# Mutating a minibinder against a DUF87 domain-containing protein

The target is a DUF87 domain-containing protein from Thermoprotei, or possibly one domain of it.

Target sequence: MLKSFKILIIGDVRRGKTTLTSKLVDVLAQLCGEDRITVLDFAPDYGGVGSRVSIRSKVRILRPEGLKAPRLMARNCSELWDYVRVNRSLTEEALRKYMSDPTPVLVINDLSIHLHTGDLSLLLKVMELPVLFIANSYYGDTLRDDCGLSDIERKTVEELMSRVDYIWRL

Starting binder sequence: NDGYPYEAGGYKFKTKADVEKYEELDNKAQEAAIKYVSAMYKKFAKGDDDDEEEDKEIAKLKKEADDARAELDDFLSKNALKAN

In silico complex, binder last:
């Protein structure tokens, strides 16, 4: 019977989280086969700050269109929370699609985009699956706001850190 | 050109040599961690928890990854300029 193993890669912008994640996917694809891996790519490609995965392997990639970078794009708190809500709807759709057809390996790039609401309930259901779980998340001081988002994000990432088997801080 | 400060990995350094050392230590840390995760995947895929040699190898790889990260962190604490 398969058990789970959960890895969380954390760090500030440009610490190499996405590059490391992409390398891990390519290594794992060689070990287990491309059809046994799903990548959920939540990175908004805005202003060169967010980085989407760059993977040679032909694995299933779920990359929602329309993801926003709330702290970089919003002109005020109302707009910031609108972007968080748009992002949450998109990331939840991807997570539910994964749950309907899971693979033994799940990789999530830029998980913090999902975490901006502070609600871990859907993610924790996904993490109960008997899979190898690898996710990277922003955890730093560079992205800021006066709307409370950064505080929620930090608290939520710290809560998630207690639910994984290995924390890889870059 | 001799741009001061030099930058890598979101850190700033006084010298090009520091950037080169950072990149060396960062690559070493990444390689060690990839080896550890690969070994954990192989154990996970087998579902076998009674392989003493495999468990010893996994423990060795975890220590090597932790040590490589610690070496990089020590270098950063001594040589990285304050980021803010």
């Amino acid at each position: 019977m398969l058990k789970s193993f959960k890895i969380l890669i954390i760090g500030d912008v440009r610490r190499g989280k996405t590059t490391l994640t992409s390398k891990l996917v390519d290594v794992l694809a060689q070990l287990c086969g491309e059809d046994r891996i799903t990548v959920l790519d939540f990175a908004p490609d805005y202003g060169g700050v967010g980085s989407r995965v760059s993977i040679r392997s032909k694995v299933r990639i779920l990359r929602p269109e329309g993801l926003k970078a709330p702290r970089l794009m919003a002109r005020n708190c109302s707009e910031l929370w609108d972007y968080v809500r748009v992002n949450r709807s998109l990331t939840e759709e991807a997570l539910r699609k994964y749950m309907s057809d899971p693979t033994p390996v799940l990789v999530i790039n830029d998980l913090s985009i999902h975490l901006h609401t502070g609600d871990l309930s859907l993610l924790l259901k996904v993490m109960e699956l008997p899979v190898l779980f690898i996710a990277n998340s922003y955890y730093g001081d560079t992205l800021r706001d006066d709307c409370g988002l950064s505080d929620i994000e930090r608290k939520t990432v710290e809560e998630l850190m207690s639910r994984v088997d290995y924390i890889w801080r870059l | 050109n001799d741009g001061y400060p030099y930058e890598a990995g979101g850190y700033k350094f006084k010298t090009k040599a520091d950037v080169e050392k950072y990149e060396e230590l960062d690559n070493k840390a990444q390689e060690a961690a990839i080896k550890y995760v690969s070994a954990m995947y192989k154990k996970f895929a087998k579902g076998d928890d009674d392989d003493e040699e495999e468990d010893k190898e996994i423990a060795k790889l975890k220590k090597e990854a932790d040590d490589a990260r610690a070496e990089l962190d020590d270098f950063l604490s001594k040589n990285a300029l304050k980021a803010n």

All structures and binding outcomes here are computed predictions, with no laboratory measurement behind them.

## Trial 1

Q: What does A33H, in the binder's first helix, do to the starting design?

A: It is predicted to improve binding greatly. Alanine touches only target W168, whereas histidine lies against both W168 and Y166 and hydrogen-bonds to Y166. A polar ring plausibly suits this aromatic patch by offering both a flat face and a bonding partner. Elsewhere, binder D73 gains a salt bridge to target R169, and binder Q30 loses its hydrogen bond to target K23. The mutant becomes the parent sequence, the best design so far and the base for further mutations.

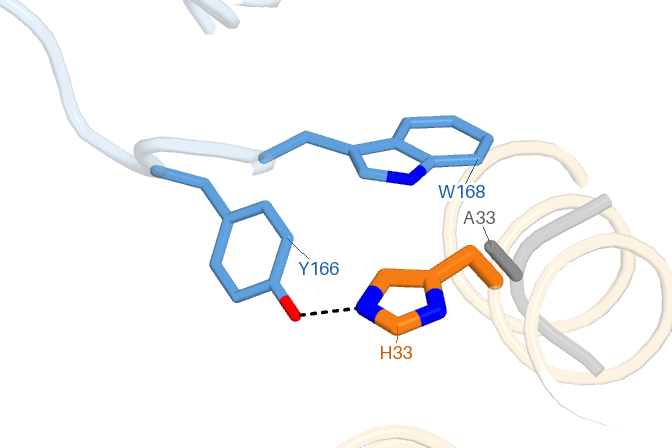
A33H beside target Y166 and W168, with the old side chain gray, the new one orange and target residues blue. Only one of the repeated predictions is pictured each time, with dashes for its possible hydrogen bonds; only those that persist from model to model count as bonds in the text.

## Trial 2

Q: How does M40L+D66W, with one mutation in each helix, fare?

A: It scores below the parent sequence and is dropped. Leucine meets target F5 as methionine does. Tryptophan, like aspartate, hydrogen-bonds to target Y166, and also rests against it. However, binder Y36 and F44 both lose target F5, which may outweigh their neighbors' gains and F44's new contacts with target V131 and L132.

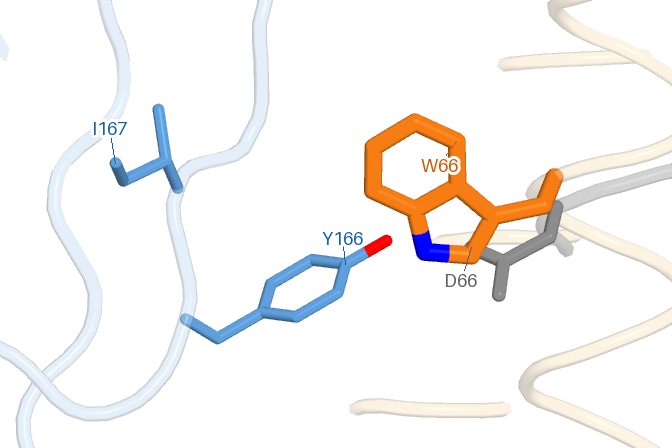
D66W with target Y166 and I167.

## Trial 3

Q: What comes of Q30A+I34L in the first helix?

A: The pair is computed to be unfavorable and is not kept. Glutamine lies against target L20, which the short alanine hardly reaches. At position 34, leucine keeps target V27 but trades K23 for L24. Thinner coverage of this target helix may be the cost, though neither mutation is tested alone.

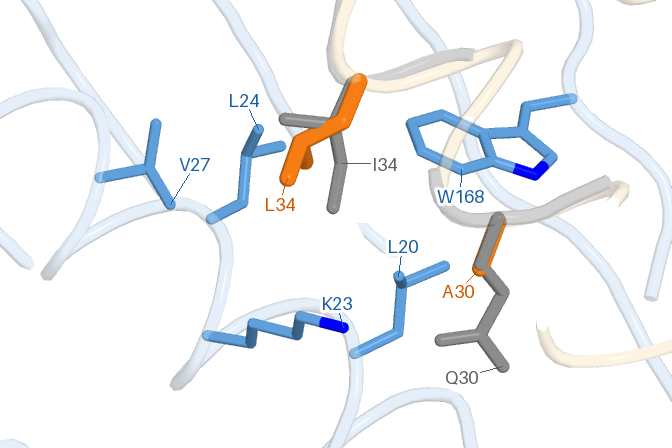
Q30A+I34L with target L20, K23, L24, V27 and W168.

## Trial 4

Q: What about S38F+D48L, which adds hydrophobic side chains to the first helix and a loop?

A: It is predicted to impair binding, so the parent sequence stays. Phenylalanine settles against target L31, which serine only grazes, while the loop leucine just brushes target M1. Meanwhile, binder I34 loses target V27 and binder Y41 loses L31, suggesting that the new ring displaces existing contacts.

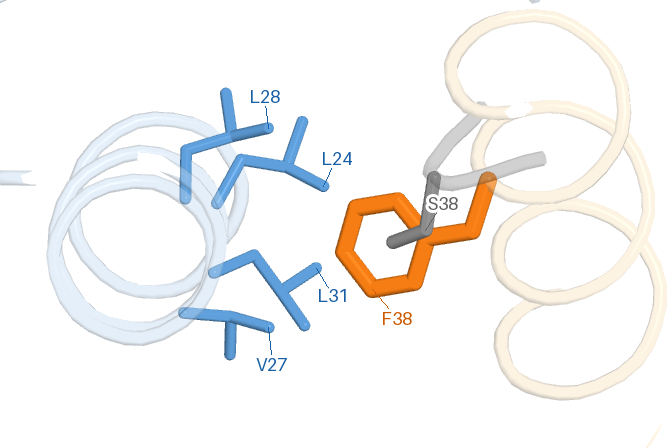
S38F with target L24, V27, L28 and L31.

## Trial 5

Q: How does G9H+D66I, in a loop and the second helix, compare?

A: It scores above the parent sequence. Histidine keeps glycine's backbone hydrogen bond to target R15 and adds a side chain that leans on the arginine. Isoleucine gives up aspartate's hydrogen bond to target Y166, so that bond appears dispensable. The added R15 contact may explain the gain, but the two effects cannot be separated. The parent sequence now carries G9H+A33H+D66I.

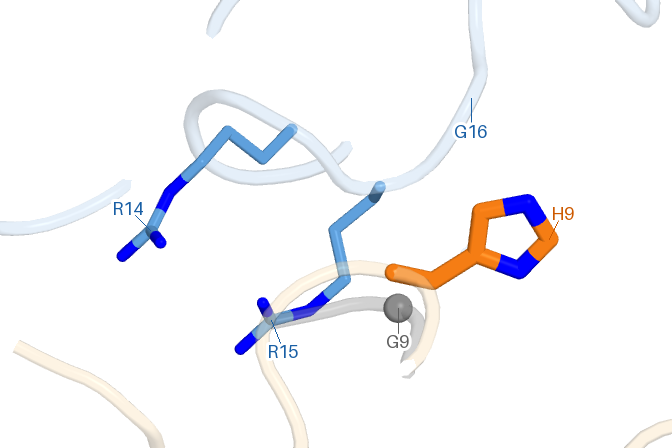
G9H with target R14, R15 and G16.

## Trial 6

Q: What follows from E7L+A45V, in the first strand and first helix?

A: The result is computed to be unfavorable, and both are discarded. Leucine loses glutamate's faint contact with target R14, and position 45 has no lasting target contact before or after. Removing a negative charge near an arginine could matter, but the contacts offer no clear explanation.

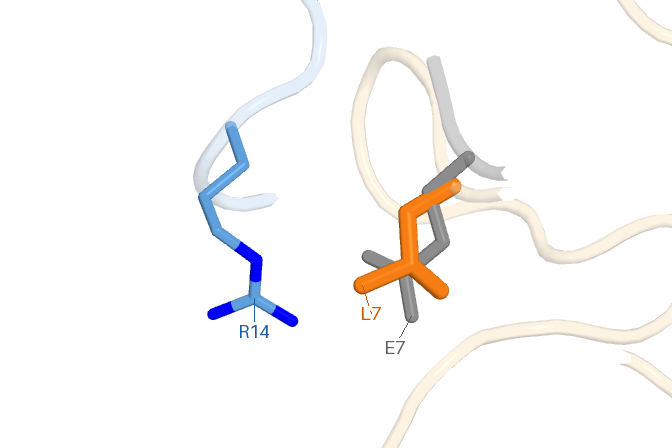
E7L with target R14.

## Trial 7

Q: What happens with H9K+Y41L, in a loop and the first helix?

A: This pair is predicted to impair binding and is set aside. Lysine keeps the backbone hydrogen bond to target R15 but loses histidine's side-chain contact. Tyrosine spans a hydrophobic patch of target L31, C32, V105, V131 and L132, whereas leucine reaches only L28 and L132 and probably underfills it. Either loss could contribute.

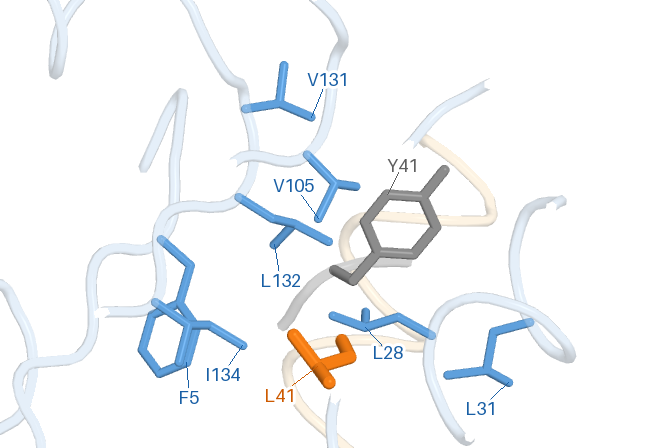
Y41L with target L28, L31, V105, V131 and L132.

## Trial 8

Q: What is the effect of Y36D alone, in the first helix?

A: It scores far below the parent sequence, which stands. Tyrosine lies against target F5 and Y166, but aspartate loses F5 and scarcely reaches Y166. Binder H33 also loses its hydrogen bond to Y166. A short, charged side chain seems a poor partner for these aromatic rings.

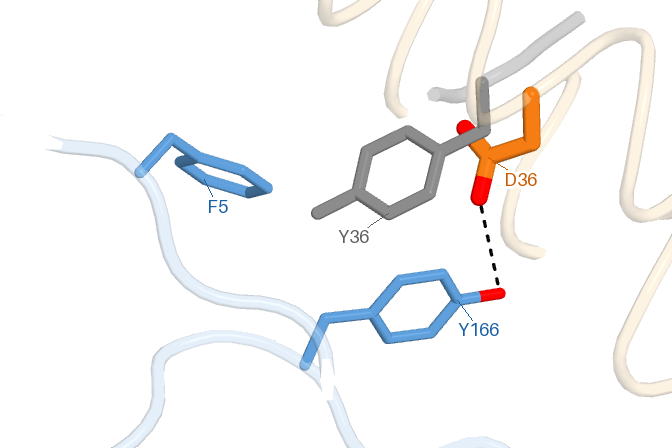
Y36D with target F5 and Y166.

## Trial 9

Q: And Y36I, a hydrophobic residue at the same position?

A: It too is computed to be strongly unfavorable and is dropped. Isoleucine keeps contact with target Y166 but misses F5. Both replacements lose F5, which suggests that this position needs the reach of a ring as well as hydrophobicity.

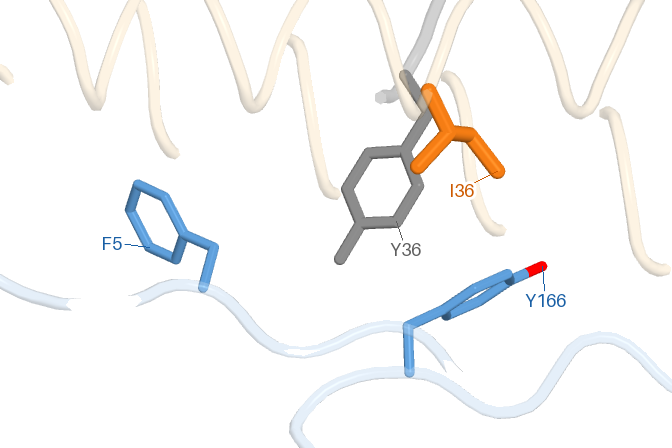
Y36I with target F5 and Y166.

## Trial 10

Q: How does F44L, late in the first helix, turn out?

A: It scores about level with the parent sequence, which retains F44. Leucine covers the same target stretch as phenylalanine, L2, K3, S4 and F5, and adds V131. A sizable hydrophobic side chain apparently suffices here, aromatic or not.

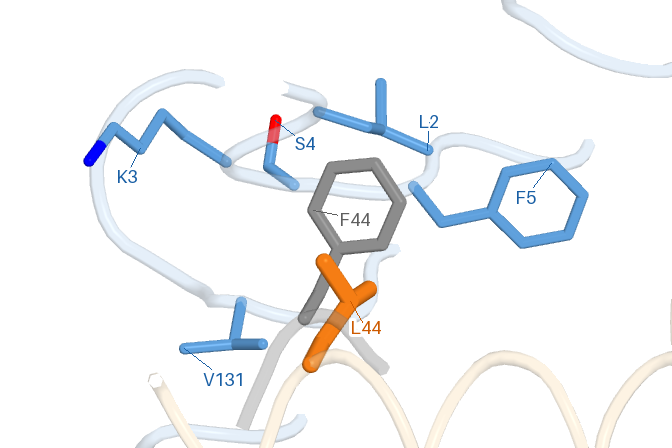
F44L with target L2, K3, S4, F5 and V131.

## Trial 11

Q: What does E31R+R69Y, replacing a charged residue in each helix, do?

A: It is predicted to impair binding sharply and is not adopted. Arginine at position 31 loses glutamate's salt bridge to target K23, as expected when the charge is reversed. At position 69, tyrosine keeps the hydrogen bond to the backbone of target R169 but shifts its packing from L170 to R169. The lost salt bridge is a plausible cause, though it is not isolated.

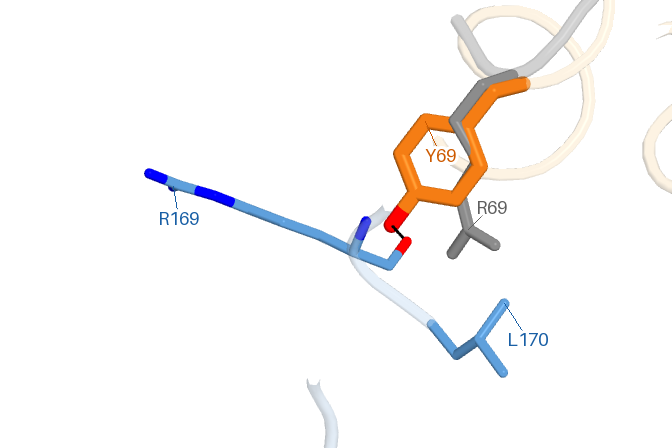
R69Y with target R169 and L170.

## Trial 12

Q: How does H33Y+V37W, enlarging two first-helix residues, fare?

A: It scores far below the parent sequence and is discarded. Tyrosine reproduces histidine's contacts with target Y166 and W168. Valine touches target I7, L132 and W168, while tryptophan leaves L132 and spreads onto F5, L24 and Y166. Binder Y36 loses both F5 and Y166, so the added bulk may crowd out an important neighbor.

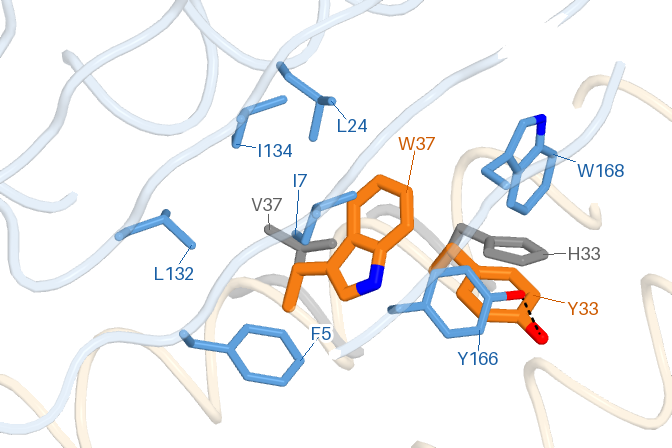
H33Y+V37W with target F5, I7, L24, L132, Y166 and W168.

## Trial 13

Q: What results from Y41I+K82D, in the first helix and a loop near the binder's end?

A: The pair is computed to be unfavorable, leaving the parent sequence unchanged. Aspartate removes a positive charge near target R15 but makes no stable contact itself. Isoleucine keeps target L31 and L132 and adds L28, yet loses C32, V105 and V131. As with leucine, a smaller residue at position 41 may leave this patch underfilled.

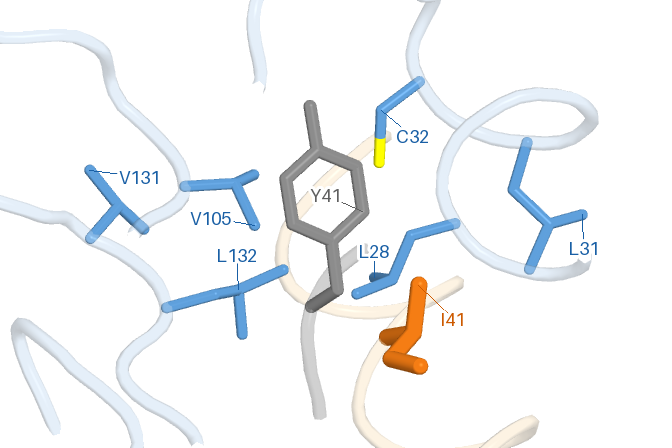
Y41I with target L28, L31, C32, V105, V131 and L132.

## Trial 14

Q: What if H9W+H33M replaces the loop and helix histidines?

A: This is predicted to impair binding, and neither mutation is kept. The binder is modelled in a different pose. Position 9 leaves target R15 for M1 and P130, and position 33 leaves target Y166 and W168 for L28 and L132. Their hydrogen bonds vanish, but with the whole binder repositioned, no single contact can be blamed.

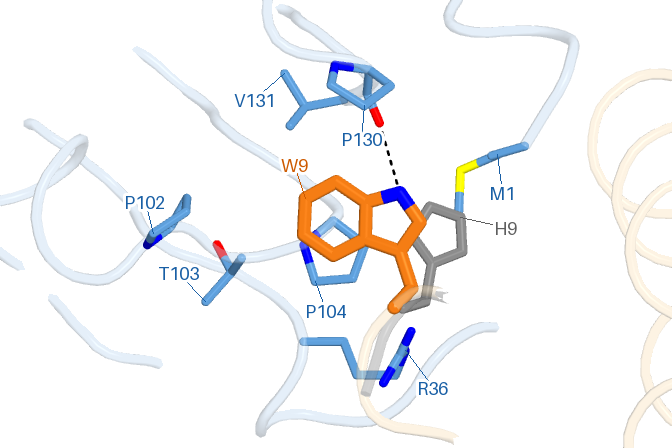
H9W with target residues including M1 and P130, the old binder laid onto the new pose.

## Trial 15

Q: Where does H33Y+F44T, both in the first helix, land?

A: It scores far below the parent sequence and is dropped. Tyrosine extends to target I7, I9, L20 and L24 but here lacks the hydrogen bond to Y166. Threonine keeps target S4 and gains V131 while losing L2, K3 and F5. It may be too small and polar for that stretch, although H33Y could share the blame.

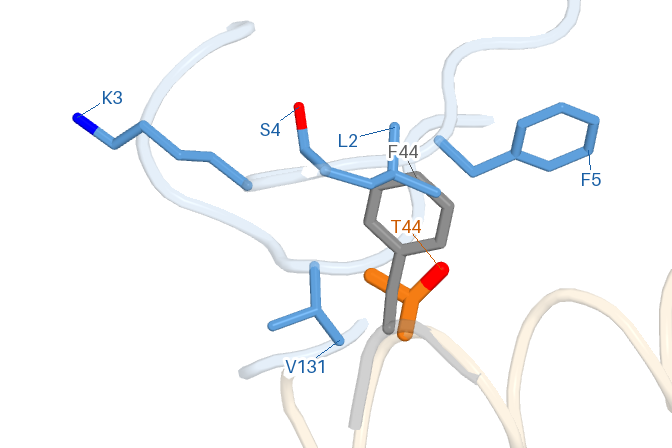
F44T with target L2, K3, S4, F5 and V131.

## Trial 16

Q: What does H33S do on its own?

A: It is computed to be strongly unfavorable, so histidine stays. Serine still hydrogen-bonds to target Y166 and touches W168, but it no longer lies against Y166, and binder F44 loses target K3 and F5. The hydrogen bond alone seems insufficient without the ring's packing.

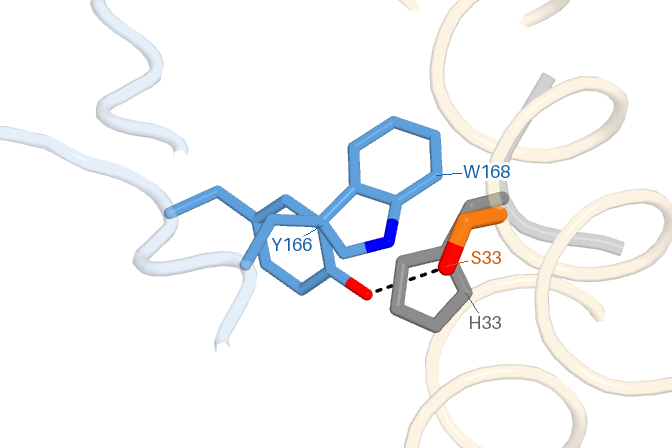
H33S with target Y166 and W168.

## The best design and what the target wants

The best design carries G9H+A33H+D66I from trials 1 and 5. It is predicted to bind far better than the starting binder, with a confidently modelled interface.

Final binder sequence: NDGYPYEAHGYKFKTKADVEKYEELDNKAQEAHIKYVSAMYKKFAKGDDDDEEEDKEIAKLKKEAIDARAELDDFLSKNALKAN

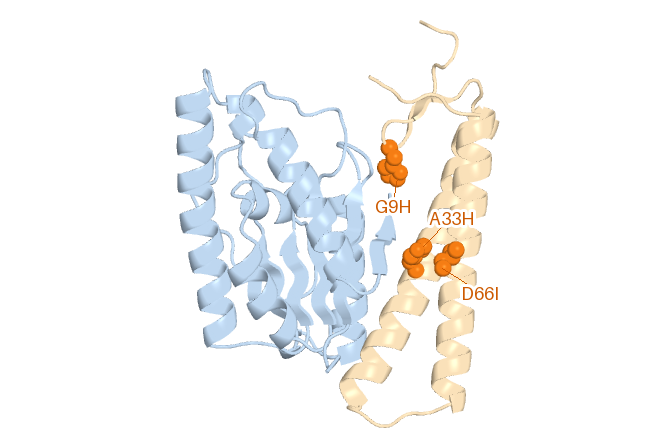
The final complex, with the target pale blue, the binder pale orange and the side chains of G9H+A33H+D66I as orange spheres.

The predictions favor a binder whose first helix carries the interface and covers target F5, Y166 and W168. The clearest preferences are histidine at binder position 33, combining a ring with a hydrogen bond, and tyrosine at 36, bridging target F5 and Y166. Binder position 44 accepts phenylalanine or leucine against the target's N-terminal stretch.

Evidence from paired mutations is less certain. It favors a large aromatic residue at binder position 41 for the patch around target V105 and L132, a compact valine at 37, and a negative charge at 31 opposite target K23. Binder H9, against target R15, is favored together with I66.

The predictions argue against shrinking binder residues 33, 36 or 41, reversing the charge at 31, and adding bulk at 37 or 38, where new contacts appear to come at the expense of established ones.